# Mutating a minibinder against a Rotaria alcohol dehydrogenase-like protein

The starting design was a 92-residue minibinder against an Fe-containing alcohol dehydrogenase-like C-terminal domain-containing protein from Rotaria.

Target sequence (possibly a single domain): MTFLDVEARQRALIGAWLGLWSDELITPMGPSHSIGYQLGSHFGIPHGICSCLTLAGTVAIQAKYLPDTEVKQLGSLLPFVTKITPHEDIGGPREQALKVSEAIAKLIADLDLTSTLHDFQVPMSSFEGIIERALPDGKTDLRYKDFVTLLENIY

Starting binder: GPYNVELLPLPSGRNLPVVKDDSPPSPIDVILAIAEMVEFFVGMSPDPEKQKKFLREAIEDLEEAERRVKNPKAKRGIREARELLEEMLKNI

In silico complex, binder last:
Amino acid sequence: MTFLDVEARQRALIGAWLGLWSDELITPMGPSHSIGYQLGSHFGIPHGICSCLTLAGTVAIQAKYLPDTEVKQLGSLLPFVTKITPHEDIGGPREQALKVSEAIAKLIADLDLTSTLHDFQVPMSSFEGIIERALPDGKTDLRYKDFVTLLENIY
Amino acid sequence: GPYNVELLPLPSGRNLPVVKDDSPPSPIDVILAIAEMVEFFVGMSPDPEKQKKFLREAIEDLEEAERRVKNPKAKRGIREARELLEEMLKNI
Repeated sequence: MTFLDVEARQRALIGAWLGLWSDELITPMGPSHSIGYQLGSHFGIPHGICSCLTLAGTVAIQAKYLPDTEVKQLGSLLPFVTKITPHEDIGGPREQALKVSEAIAKLIADLDLTSTLHDFQVPMSSFEGIIERALPDGKTDLRYKDFVTLLENIY
Repeated sequence: GPYNVELLPLPSGRNLPVVKDDSPPSPIDVILAIAEMVEFFVGMSPDPEKQKKFLREAIEDLEEAERRVKNPKAKRGIREARELLEEMLKNI
């Protein structure tokens, strides 16, 4: 099975189209995009590469911290990423959301898009500043340490 | 790439990009689309009634797109996205 067939191209276009809906509603920016903005603006990393670097890790952190309703919505992406239906015996909503993170990481690797912050000369001394600026509550955000660790893990 | 799409006008007033040919997406475009879907599903308005309205409008758009699009592979991609949104609506 290829991940790059016409059906997948159409789904990718719908994903981008859904993103345009958020511009018309008051929706909070998610951590992958907010961290990606910091990486892009400070280190010139292209937006798509920023997602390849951070998306799987940010989804794993979201699986840990999101309220039950939102984590269930996140888990329902699983069939889109892996073609595995959510009703299969893979556990509860948080386990399904964690599987979405794992599926994203596998897909990025299968597409040969895995890279590191070291590859883009992002110094470890910048990590705390990146996360502090990316999170609404900065260093007081409950997730702060997990997001700093995320950056350390992709160095 | 993105140059080989037709823009399909939909009831919401939004235009859906529909593939015109069988060219595969760039690998990065697939990851960007997943990132936008994560943003959409998690970052929707915190008001459940706005979430439901938003999803119903998107589902209606994709239903119309599914009826009008003739390319079988594009139609299947649209159907799969609509079914995902319908499942999400049930969870609200």

Binder helix 1 laid I31, I34, M37 and V38 along a largely hydrophobic target surface including L55, L77, F80 and L107. The binder's strands and helix 2 covered target W17 and W21, while helix 3 ran past target E7, R11 and I14.

All structures were computed, and each effect reflects a model's assessment of the interface rather than a measurement. Mutations always refer to the binder.

## Variant 1: I34L, E39D, A74T

Together, I34L, E39D and A74T were predicted to be tolerated, leaving the starting design as the current lead. Leucine sat more loosely than isoleucine against target L55, V81 and I104. The shorter D39 kept the hydrogen bonds to target H33 and the G30 backbone, and T74 still rested on target Q10.

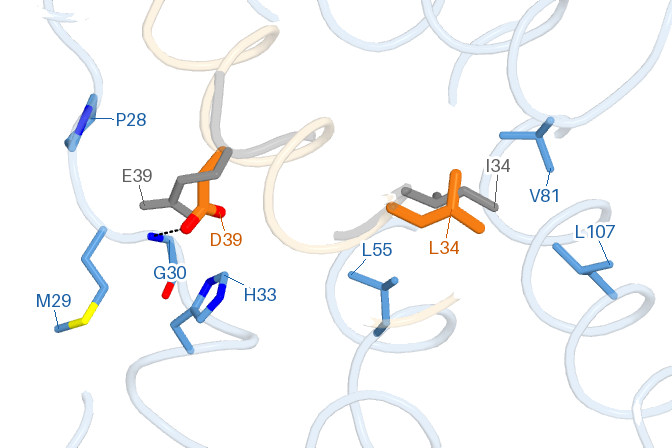
E39D and I34L near target G30, H33, L55 and V81, with old side chains gray, new ones orange and target residues blue. Here and below, any dashes link polar atoms that lie close in one sampled model; the text counts only contacts that most of the models share.

## Variant 2: P25E, V30F, F40M

The P25E, V30F and F40M variant ranked about level with the current lead and was set aside. In helix 1, F30 reached target F3, L4, A8, R9, A12 and L107, a patch valine had only grazed. However, E25 lost target L4, and M40 traded target W21 for G19, so gains and losses may have cancelled.

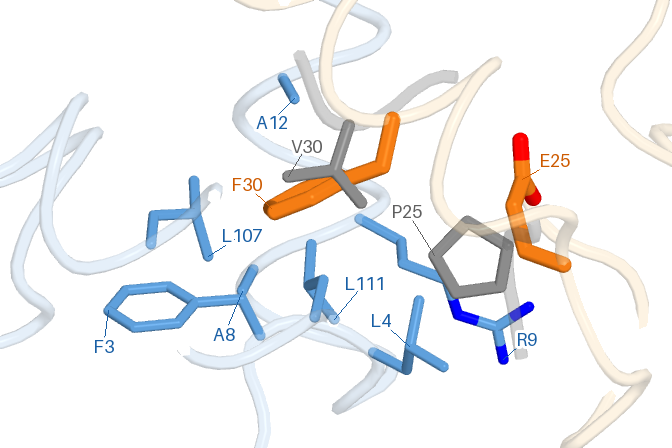
V30F and P25E beside target F3, L4, R9 and L107.

## Variant 3: M37H

M37H was predicted to be severely damaging. Histidine met the same target residues as methionine (G15, L77 and F80), so the contacts alone did not explain the drop. A rigid, polar ring probably suited this greasy site less well than a flexible, nonpolar chain.

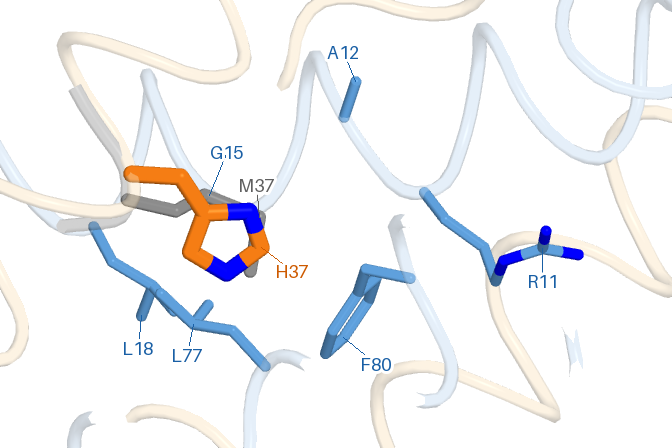
M37H among target G15, L18, L77 and F80.

## Variant 4: D29E, E39D, A81V

The predicted effect of D29E, E39D and A81V was strongly positive, and this variant became the current lead. In helix 3, V81 kept target I14 and added packing against target R11. D39 preserved its hydrogen bonds, and position 29 still only brushed target A12. Nearby, binder E80 moved clear of the like-charged target E7. Better filling by valine is a plausible explanation, but none of these mutations was tested alone.

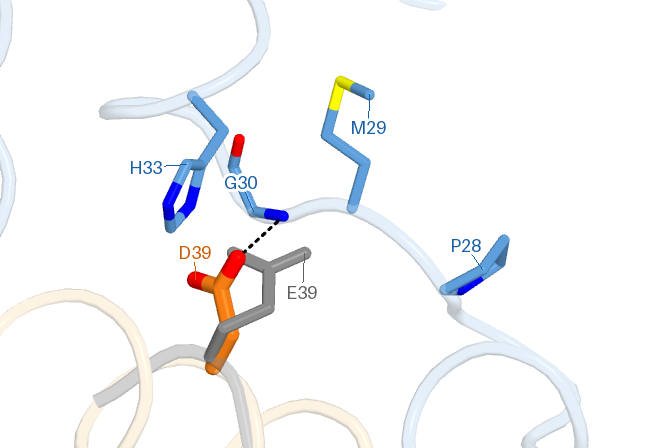
E39D beside target P28, M29, G30 and H33.

## Variant 5: V42N, M44V, I78L

With V42N, M44V and I78L, the design ranked lower than the current lead. Loop position 42 exchanged packing on target L66 and L74 for a hydrogen bond to target Q62. Position 44 shifted from target L25 to E70, while L78 retained target Q10 and I14. The new polar bond may not have repaid the loop's lost hydrophobic contact.

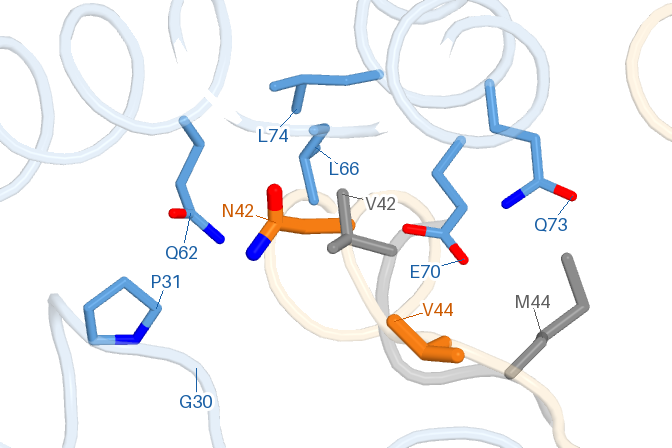
V42N and M44V near target Q62, L66, E70 and L74.

## Variant 6: G1W, A35I, V38W

G1W, A35I and V38W were predicted to diminish binding sharply. W1 lay against target A16, W17 and L20, giving up a backbone hydrogen bond to target R9. Position 35 moved from target L55 to S51, and W38 added target L55 and Q62. The extra bulk may have crowded helix 1, though no single mutation could be blamed.

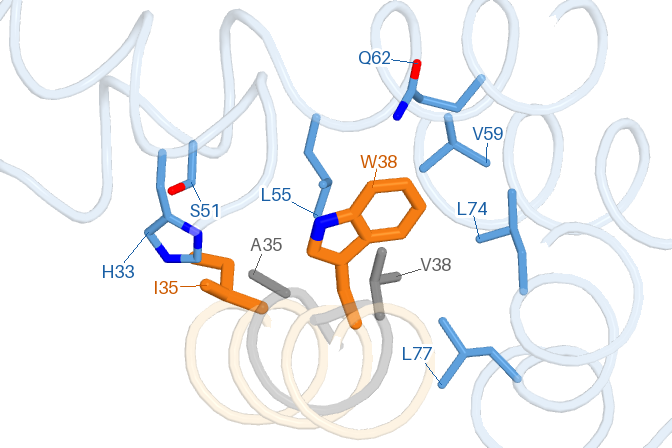
V38W and A35I facing target S51, L55, V59, Q62 and L74.

## Variant 7: I34V, D39E, L62I

Combining I34V, D39E and L62I had a negative predicted effect. V34 kept target I104 but lost L55, F80 and V81, whereas E39 and I62 kept their target partners. The smaller side chain at 34 is a suspect, but loose packing there had been tolerated with leucine, and reversing E39D could also have mattered.

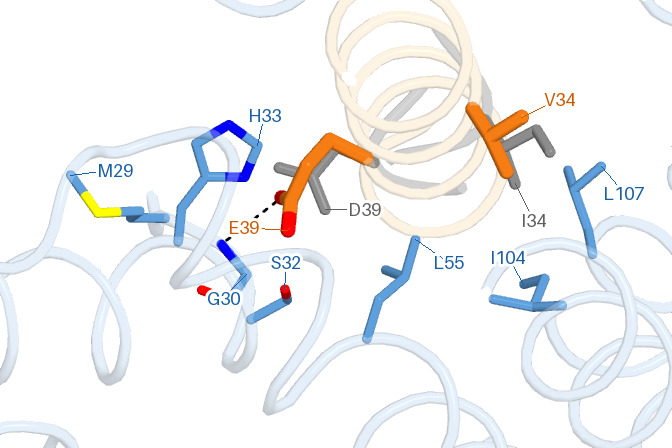
I34V and D39E near target G30, H33, L55 and I104.

## Variant 8: A58W

A58W ranked far lower than the current lead. The helix 2 alanine had sat against target W21, whereas tryptophan met target W17, L18 and L25. Binder E57 also lost target W21, and binder R14 lost its salt bridge to target E24. A small residue here probably left room for the target's own tryptophan.

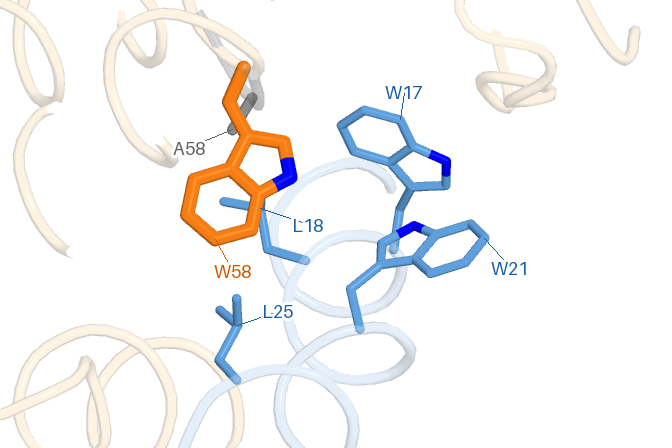
A58W among target W17, L18, W21 and L25.

## Variant 9: A74G

A74G was predicted to be tolerated and was not kept. Removing the methyl group weakened helix 3's contact with target Q10. Since threonine had also been accommodated in variant 1, this position appeared permissive.

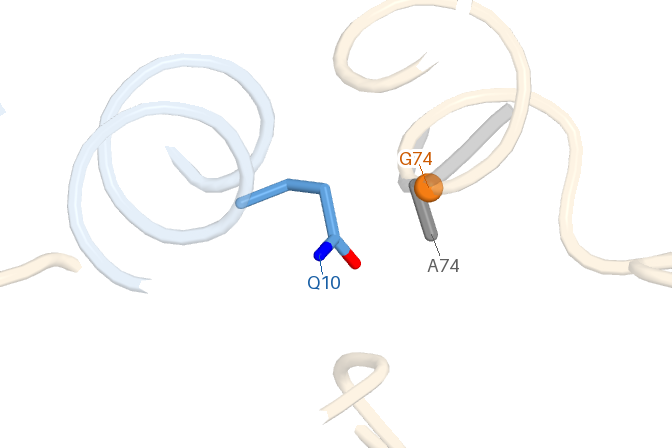
A74G next to target Q10.

## Variant 10: P25A

P25A was predicted to boost binding and joined the current lead. In the loop before helix 1, alanine kept packing on target L4, A8 and R9, lost target D5, and formed a backbone-to-backbone hydrogen bond with target L4. Proline lacks an amide hydrogen, so freeing the backbone plausibly helped. Glutamate had not made this bond in variant 2, suggesting that side-chain size or the accompanying mutations mattered too.

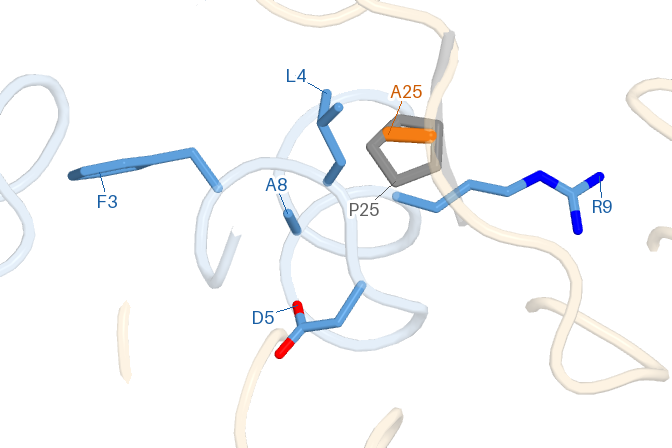
P25A alongside target L4, D5, A8 and R9.

## Variant 11: L84F

For L84F, the predicted effect was negative. On helix 3, phenylalanine kept target F80 but exchanged target P79 for S76 and L77. Binder M37 lost target L18 and binder N91 lost target K72, hinting that the larger ring disturbed the surrounding packing.

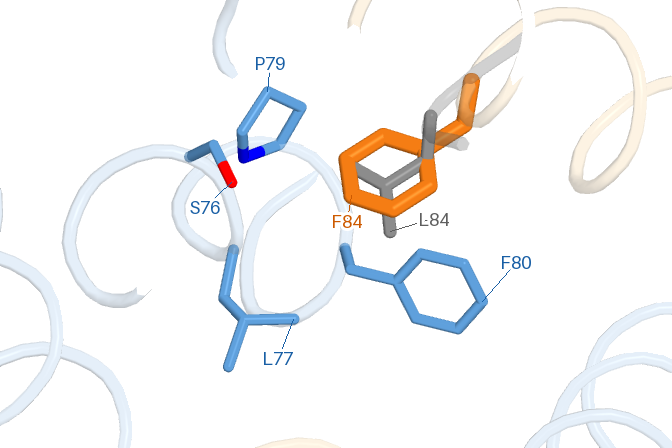
L84F against target S76, L77, P79 and F80.

## Variant 12: M37A

M37A was predicted to diminish binding greatly. Methionine had spanned target G15, L18, L77 and F80, while alanine only just reached G15 and L77. Truncation probably left a hydrophobic gap between these target helices.

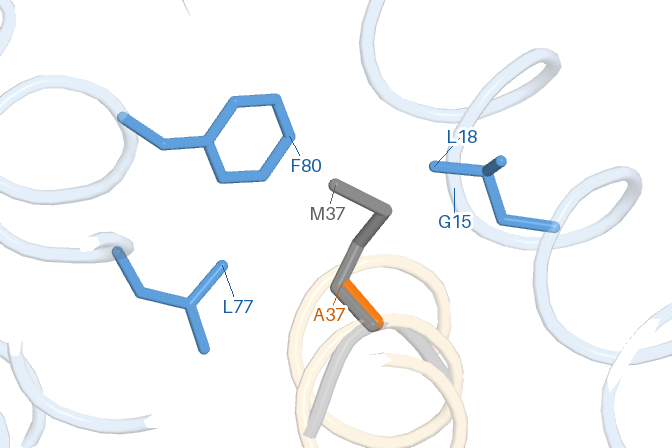
M37A with target G15, L18, L77 and F80.

## Variant 13: V30Q, M37A, E80R

The variant carrying V30Q, M37A and E80R ranked much lower than the current lead. A37 packed only against target G15, R80 lost glutamate's salt bridge to target R11, and position 30 remained marginal. M37A alone had already caused a large drop, so the other mutations could not be judged.

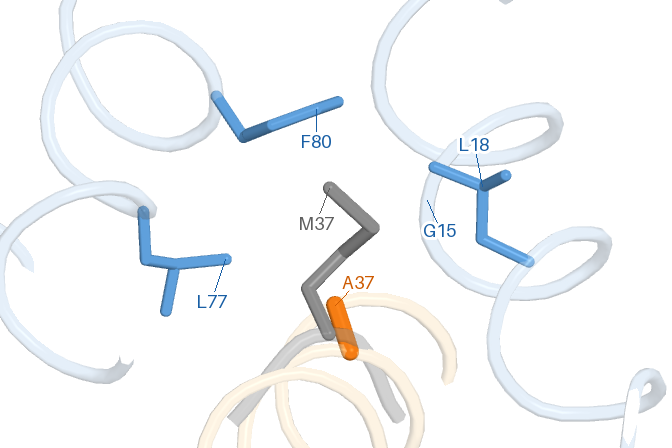
M37A surrounded by target G15, L18, L77 and F80.

## Variant 14: D21W, A35T, E57F

D21W, A35T and E57F were predicted to be damaging. Binder position 21 lost its salt bridge to target R9 and found no stable replacement. T35 kept target L55 and added a hydrogen bond to target S51, while F57 stayed on target W21. Binder F40 lost that same tryptophan. The contacts did not single out a cause.

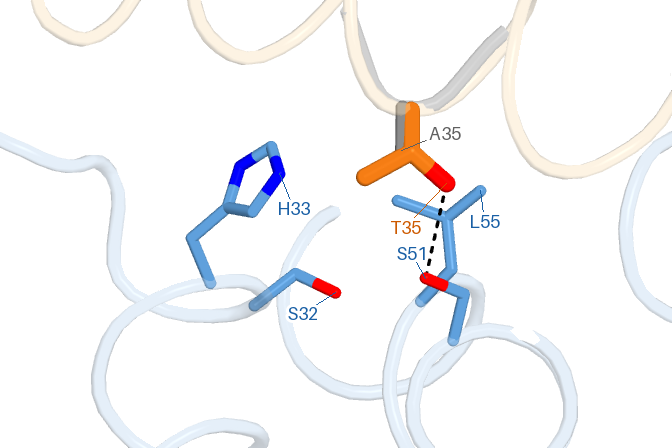
A35T near target S32, H33, S51 and L55.

## Variant 15: S23V

S23V had an essentially neutral predicted effect and was not adopted. Both side chains merely skimmed target V6 and R9. The salt bridge from binder D21 to target R9 disappeared here too, suggesting that its loss alone did not explain variant 14.

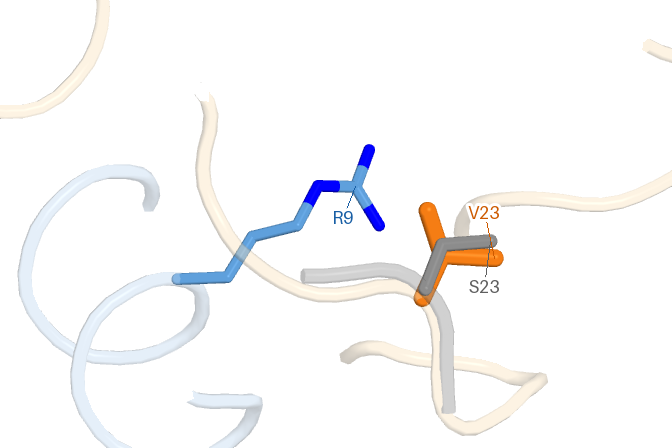
S23V beside target R9.

## Variant 16: N15A

N15A ranked about the same as the current lead, which stayed unchanged. The strand 2 alanine made a backbone hydrogen bond to target W17. Asparagine had done likewise in the starting design, so the side chain seemed dispensable.

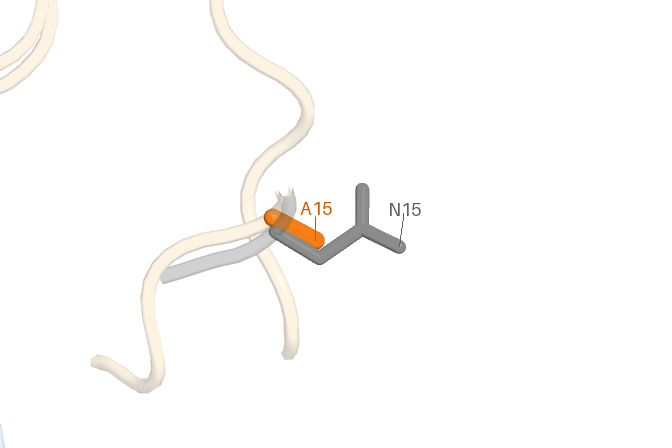
N15A, with no target residue near enough to be drawn.

## Variant 17: N4D, S23V, I34L

N4D, S23V and I34L were predicted to be tolerated but were not carried forward. D4 and V23 stayed at the fringe, near target R9. L34 again sat loosely against target L55 and V81, suggesting that a hydrophobic residue of isoleucine's size could suffice without an identical fit.

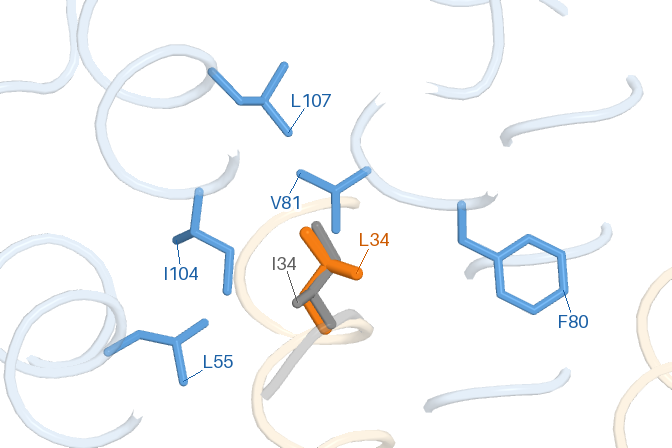
I34L among target L55, F80, V81, I104 and L107.

## The final design

The best design was variant 10, carrying P25A, D29E, E39D and A81V. It ranked far higher than the start, and its interface was predicted with confidence.

Final binder: GPYNVELLPLPSGRNLPVVKDDSPASPIEVILAIAEMVDFFVGMSPDPEKQKKFLREAIEDLEEAERRVKNPKAKRGIREVRELLEEMLKNI

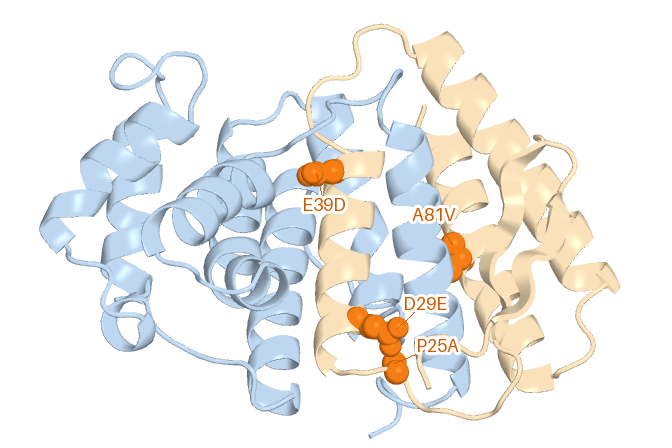
The final complex, with the target pale blue, the binder pale orange and side chains that differ from the start as orange spheres.

## What this target wants from a binder

The predictions favored a hydrophobic face on binder helix 1, built from I31, isoleucine or leucine at 34, M37 and V38. Methionine at 37 had the clearest support, since both a polar ring and a short side chain ranked far lower. Beside this face, an acidic residue at 39 hydrogen-bonded to target G30 and H33.

Elsewhere on the binder, they favored alanine at 25 for backbone pairing with target L4, a small residue at 58 against target W21, and leucine over phenylalanine at 84. Valine at 81 and 42 also looked useful, although that evidence came only from combined mutations.

Added bulk at 58 or 84 was the clearest thing to avoid after replacing M37. Combinations that enlarged 35 and 38, shortened 34 or made 42 polar also ranked lower, while changes at 15, 23 and 74 made little predicted difference.